# Mutating a nanobody against a Mesorhizobium DUF930 protein

The starting design was a 122-residue nanobody (VHH) set against several strands and a loop of a DUF930 domain-containing protein from an unclassified Mesorhizobium.

Target: MEIPTEEEARASLQAAKPSDWPNLQLSLGQCDKDTLGPGVRCAVDVTYDGLGGQKKRQSIVGFFKTPSGWMASLYQ

Starting binder: QVQLQESGGGLVQAGGSLRLSCAASGTSFSVNKTGWYRQAPGKERELVASINSDGSTIYADSVKGRFTISRDNAKNTVYLQMNSLKPEDTAVYYCAVAVLRRGRRPTVTDYWGQGTQVTVSS

A model of the two together, with the target as the first chain:
Amino acid sequence: MEIPTEEEARASLQAAKPSDWPNLQLSLGQCDKDTLGPGVRCAVDVTYDGLGGQKKRQSIVGFFKTPSGWMASLYQ
Amino acid sequence: QVQLQESGGGLVQAGGSLRLSCAASGTSFSVNKTGWYRQAPGKERELVASINSDGSTIYADSVKGRFTISRDNAKNTVYLQMNSLKPEDTAVYYCAVAVLRRGRRPTVTDYWGQGTQVTVSS
Repeated sequence: MEIPTEEEARASLQAAKPSDWPNLQLSLGQCDKDTLGPGVRCAVDVTYDGLGGQKKRQSIVGFFKTPSGWMASLYQ
Repeated sequence: QVQLQESGGGLVQAGGSLRLSCAASGTSFSVNKTGWYRQAPGKERELVASINSDGSTIYADSVKGRFTISRDNAKNTVYLQMNSLKPEDTAVYYCAVAVLRRGRRPTVTDYWGQGTQVTVSS
């Protein structure tokens, strides 16, 4: 089971949702085989710039590798 | 408590159509990724189709162009429209949903229905 690095995860999620998380930072939690999609599924903590300062959020993101790099799919 | 109930399975001739439904309680399909899986006797369970909270969809190659996943948020129900059915589509069909439990150590739990039989005769 291949898991992205934190920078690969950050970059792929930023690319999938380019306007949602200004200055996105991402910390990977536990990853497991994705049972509802391809690749792996990870709990993540994200930090981004919002109105009035930095915001933090917990999300679940699916990650899968393609020939052109990692792709991210936001569960919620 | 999350519960999923599939319906709409049955016996159909090849070339025919069926529409499967999955109703949920205890969670909302509008905010969770959900999908349909199938398992034929002696085979591994395989993904058929999934729909994400933003409406994006994924289909297995074997069903692409024939099956359509959709969601009715008001009824908290997900559908699988199956057209041009083939004998190899014969399987028990399950719906599943991924639910995020937030907290210091967030987790994802998958919930599965009990399944509905689809049998396609030649």

All structures and binding outcomes here were predicted in silico, not measured. Numbering runs sequentially along each chain and follows no antibody scheme.

The binder's CDR1 and CDR2 lay against the target's last strand, S73 to Q76, while framework Y37 met target loop residues T35 and L36. CDR3 reached across target Q58, I60 and R41.

## Round 1: K33→N

Adding K33→N to the binder was predicted to weaken binding, so the starting design remained the current lead. This CDR1 lysine had rested against target L36 and Y75. The mutant could not be placed reliably, but asparagine was probably too short and polar to bridge those hydrophobic side chains.

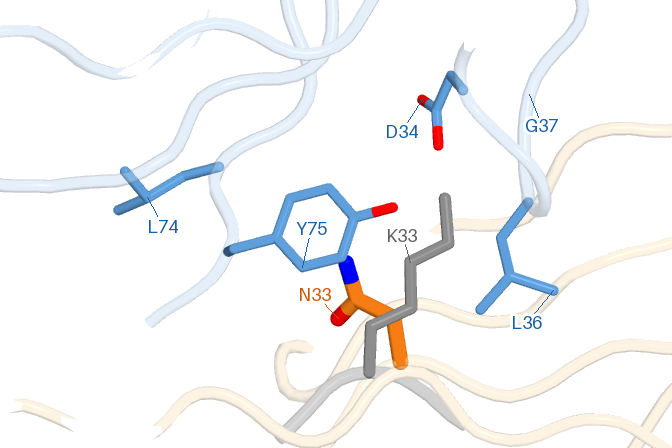
K33→N near target D34, L36 and Y75, with the old side chain gray, the new one orange and target residues blue. These views use one predicted model apiece and draw its polar contacts as dashes; the text goes by what most predictions agree on, which may be fewer bonds.

## Round 2: V31→I

Introducing V31→I left predicted affinity about the same, and it was not kept. The CDR1 valine had hydrogen-bonded to target Q76 through its backbone. Isoleucine only grazed target Y75 and Q76, while binder K33 gained a hydrogen bond to Y75, perhaps offsetting the loss.

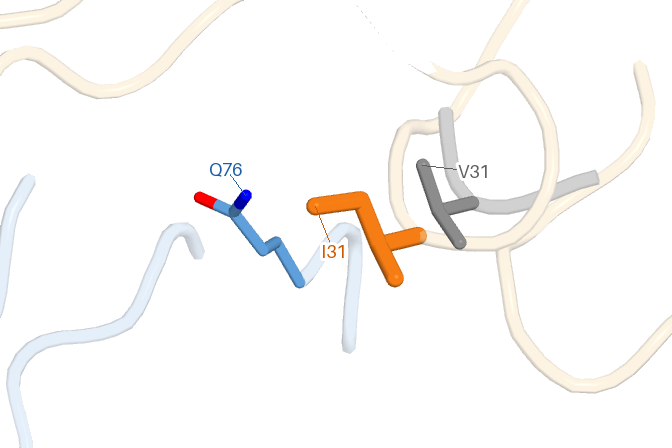
V31→I beside target Q76.

## Round 3: L100→G

The computed effect of L100→G on binding was positive, making this the current lead. The CDR3 leucine had leaned on target I60, whereas glycine merely brushed Y75 and Q76.

The binder shifted: its V31 and N32 made new contacts with target Q76, and its K33 traded packing against target Y75 for a salt bridge with D34. Binder Y37 lost its hydrogen bond to target T35. Glycine's flexibility may have allowed this rearrangement.

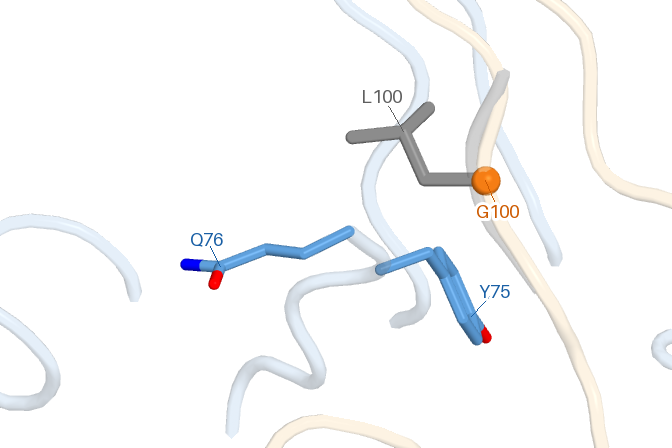
L100→G near target Y75 and Q76, with the old binder overlaid on the new pose.

## Round 4: T34→S

T34→S came out as strongly unfavorable for predicted binding and was dropped. This CDR1 threonine had no consistent target contact, and the mutant's placement was uncertain, so contacts did not explain the result. The missing methyl group may have supported the nanobody's own fold.

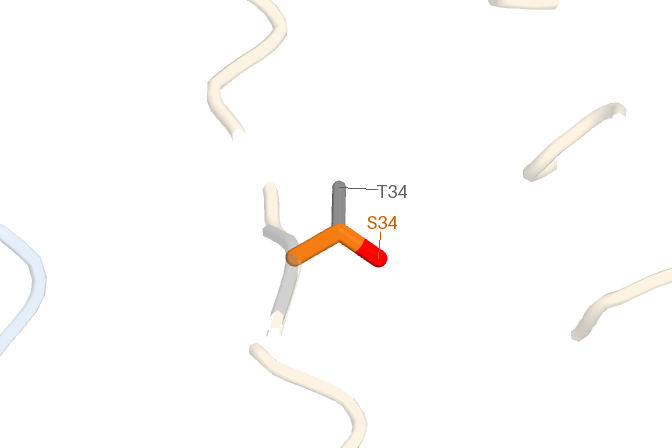
T34→S overlaid on the earlier pose, with no target residue close enough to draw.

## Round 5: V31→I

The predicted binding call for V31→I, now alongside G100, was a loss, so valine stayed. Valine had nestled against target Q76, which isoleucine hardly reached. Binder N32 lost its hydrogen bond to the Q76 backbone, although binder K33 regained target Y75. The extra bulk possibly nudged CDR1 away from the strand's end.

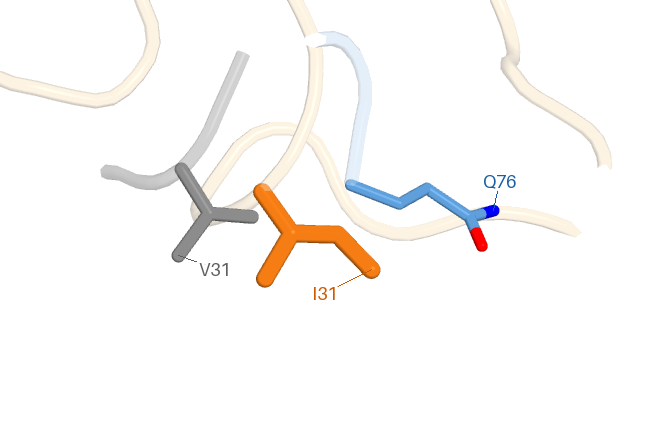
V31→I next to target Q76.

## Round 6: R104→N

With R104→N, the binder was predicted to bind far less tightly, and the current lead stood. The CDR3 arginine had only skimmed target Q58, and no dependable pose emerged for the mutant. Such a light contact did not account for so large a loss.

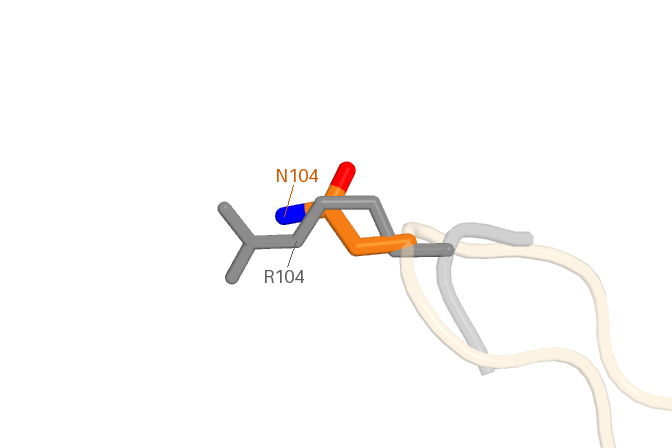
R104→N, with no target residue near enough to show.

## Round 7: G100→R

Adding G100→R made modelled binding much weaker, and it was discarded. Glycine had sat just within reach of target Y75 and Q76, and the arginine variant had no trustworthy placement. A long, charged side chain may have been hard to accommodate near hydrophobic target I60.

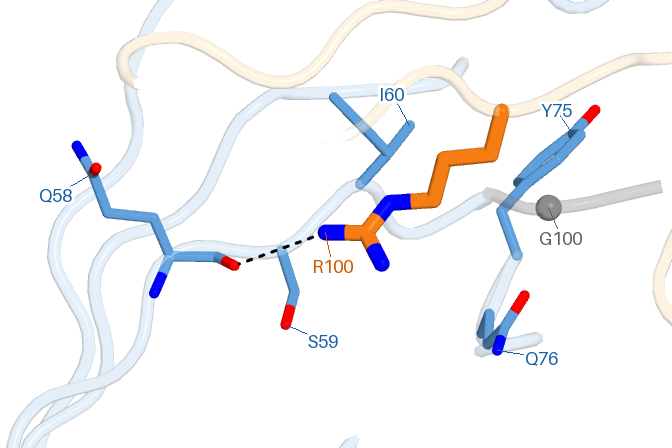
G100→R among target Q58, S59, I60, Y75 and Q76.

## Round 8: I58→A

Introducing I58→A sharply decreased predicted affinity, so isoleucine was retained. This CDR2 residue had lain against target P38 and F64. The mutant's pose was unresolved, but alanine would presumably have covered much less of those nonpolar rings.

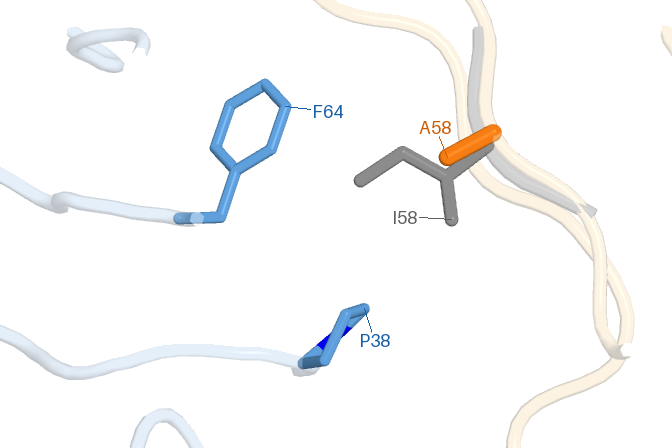
I58→A overlaid on the earlier pose, beside target P38 and F64.

## Round 9: D110→Q

The modelled effect of D110→Q on binding was strongly negative, and it was rejected. The CDR3 aspartate had formed a salt bridge with target R41, hydrogen-bonded to T35 and touched L36. No reliable pose was found for the mutant. Glutamine can hydrogen-bond but is neutral, which suggested that the charge mattered.

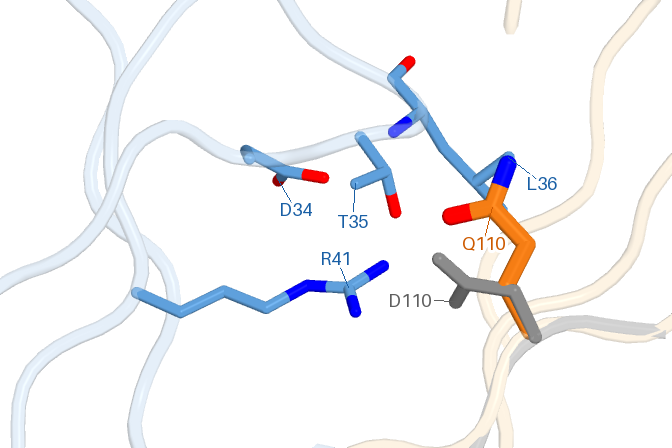
D110→Q overlaid on the earlier pose, near target T35, L36 and R41.

## Round 10: A96→L

A96→L registered as favorable for predicted binding and joined G100 in the current lead. Both side chains, at the base of CDR3, contacted target L36, but leucine probably filled the space around it better.

The pose shifted again. Binder K33 gained a hydrogen bond to the target L36 backbone and returned to Y75, giving up D34. Binder Y37 recovered its bond to target T35, while the Q76 contacts gained in round 3 disappeared.

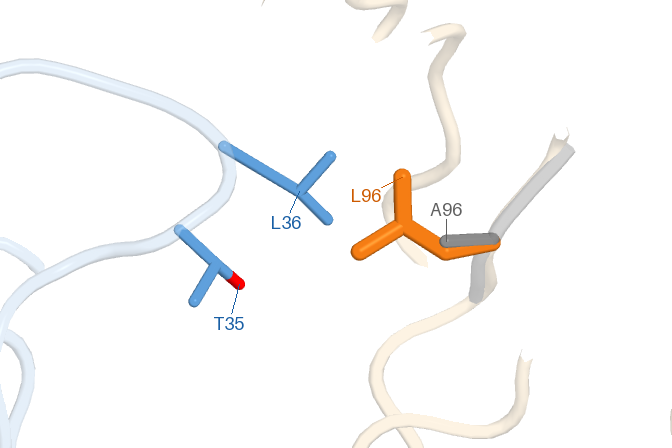
A96→L near target T35 and L36, with the old binder overlaid on the new pose.

## Round 11: D110→G

The computed binding call for D110→G was a large loss, leaving the current lead unchanged. Aspartate had still held target T35 and R41, and the glycine variant could not be positioned with confidence. As with glutamine, losing the charge opposite R41 was a likely cause.

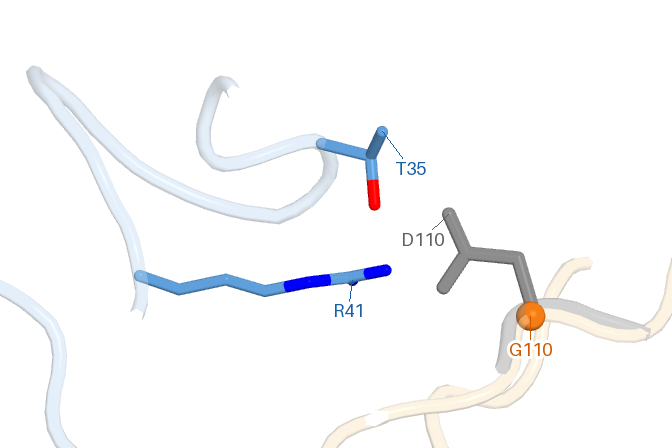
D110→G overlaid on the earlier pose, beside target T35 and R41.

## Round 12: K33→N

With K33→N, the L96/G100 binder was expected to bind far less tightly, so lysine stayed. Asparagine kept contact with target Y75 and hydrogen-bonded to the L74 backbone, but lost both of lysine's interactions with L36.

The binder moved, and its N52 and S53 lost their hydrogen bonds to the target's last strand. New packing by binder L47 and I58 apparently could not compensate.

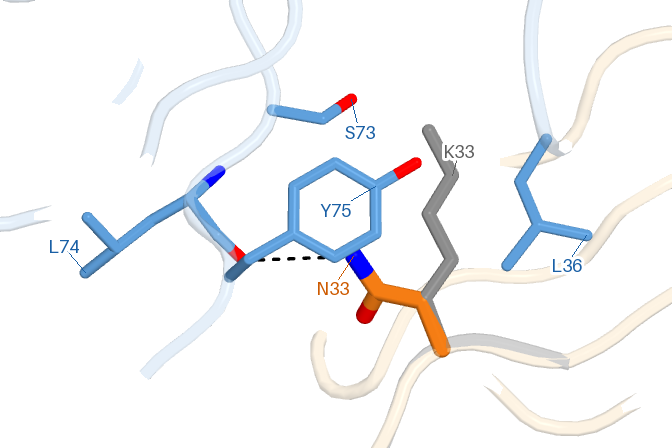
K33→N near target L36, L74 and Y75, with the old binder overlaid on the new pose.

## Round 13: T34→K

Adding T34→K was predicted to weaken binding greatly, and it was set aside. Both residues made only glancing contact with target L36, though binder A98 came away from target Y75. Together with the serine result, this suggested an indirect, structural role for threonine.

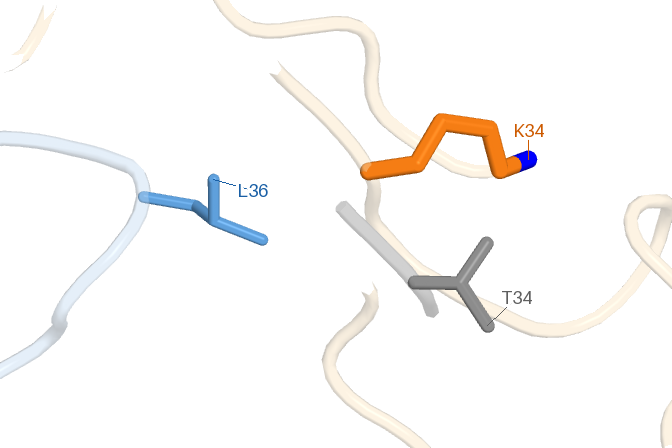
T34→K beside target L36.

## Round 14: G100→L

Introducing G100→L increased predicted affinity, and this reversion became the current lead. Glycine had scarcely met target I60, whereas leucine lay across Q58, S59 and I60. Binder N32 and R102 gained hydrogen bonds to target Q76 and the Q58 backbone, respectively. Binder T107 reached target Q30, while binder N52 left target Y75.

Removing this same leucine had helped in round 3. The only other sequence difference was L96, which plausibly seated the binder so that L100 fitted better.

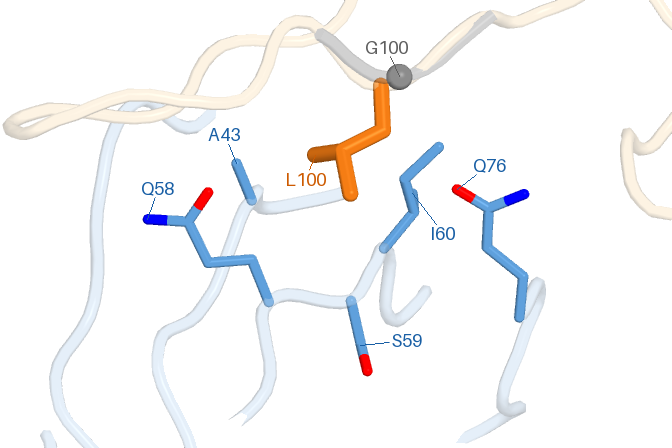
G100→L among target Q58, S59 and I60.

## Round 15: P106→T

The predicted effect of P106→T on binding was negative, so proline was kept. Threonine preserved this CDR3 position's packing against target A43 and Q58 and even added a hydrogen bond to Q58. The contacts therefore did not explain the loss, though proline's rigidity may have helped shape the loop.

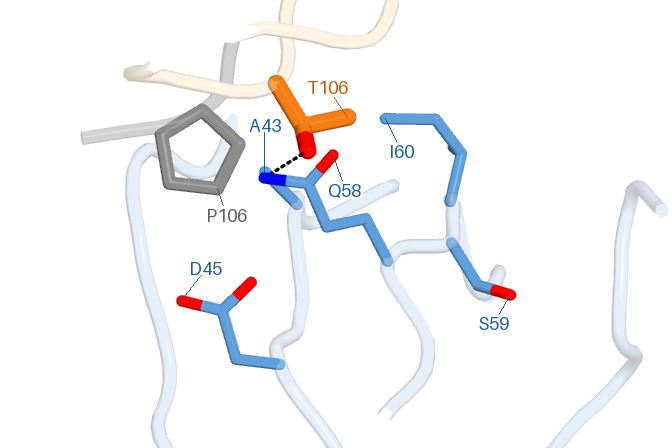
P106→T near target A43, D45 and Q58.

## Round 16: T107→S

T107→S came out roughly neutral for modelled binding and was not carried forward. Either CDR3 residue touched target Q30, and binder P106 picked up a contact with target G29. Threonine's methyl group seemed to matter little here.

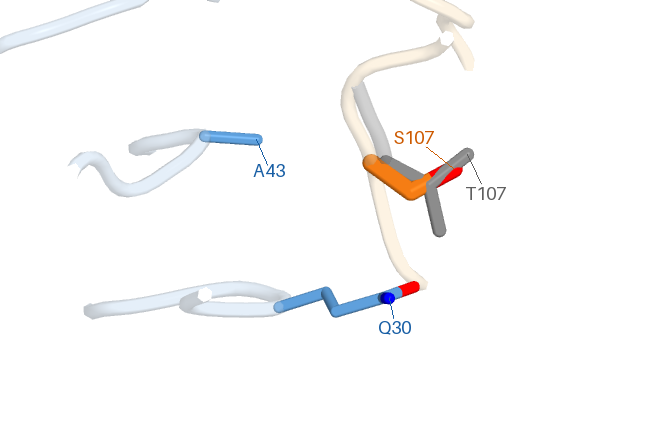
T107→S beside target Q30 and A43.

## Round 17: L100→N

The predicted binding call for L100→N was a heavy loss, and leucine remained. Asparagine still touched target I60 and hydrogen-bonded to the Q58 backbone, but no longer packed against Q58 or S59. Binder N32 also lost its bond to target Q76. In this pose, broad nonpolar contact seemed worth more than a polar bond.

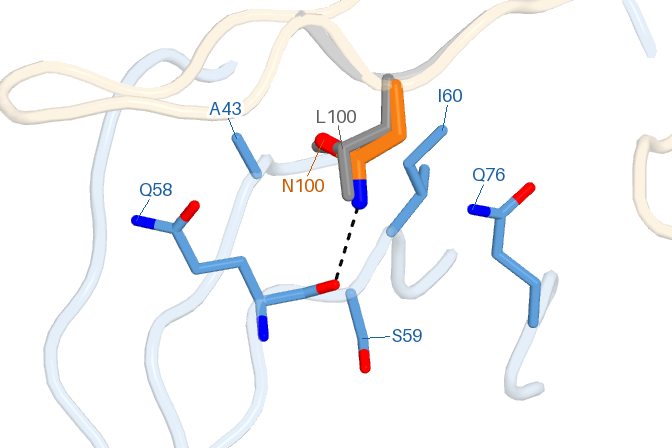
L100→N among target Q58, S59 and I60.

## The best design and what the target wanted

The round 14 design was best overall, with far better predicted binding than the start. Because position 100 had returned to leucine, its only net mutation was A96→L.

Final binder: QVQLQESGGGLVQAGGSLRLSCAASGTSFSVNKTGWYRQAPGKERELVASINSDGSTIYADSVKGRFTISRDNAKNTVYLQMNSLKPEDTAVYYCLVAVLRRGRRPTVTDYWGQGTQVTVSS

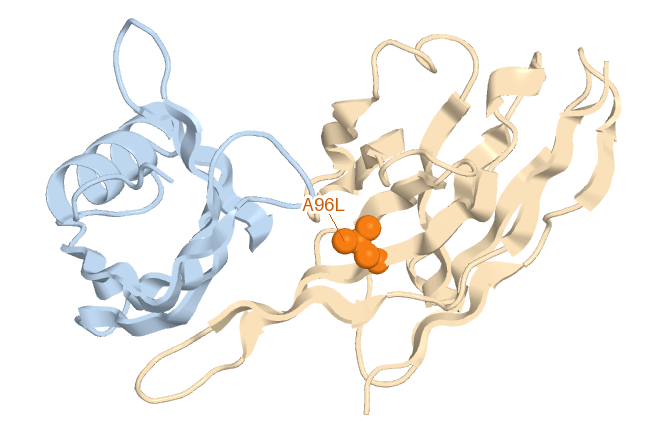
The final complex, with the target pale blue, the binder pale orange and the A96→L side chain as orange spheres.

The predictions favored surrounding target L36 with binder L96, L47 and S50, plus a long lysine at 33 that also reached target Y75. They favored a negative charge at binder 110, facing target R41 and sharing T35 with binder Y37. Hydrogen bonds from binder V31, N32, N52 and S53 held the target's last strand. With L96 present, binder position 100 did best as leucine, covering target Q58 to I60.

The predictions also favored keeping the binder's bulky I58, rigid P106, and T34 and R104, although those last two hardly met the target. They argued against neutralizing D110, shortening K33 to asparagine, or putting arginine or asparagine at 100. Isoleucine at binder 31 brought no benefit, while serine at 107 was tolerated.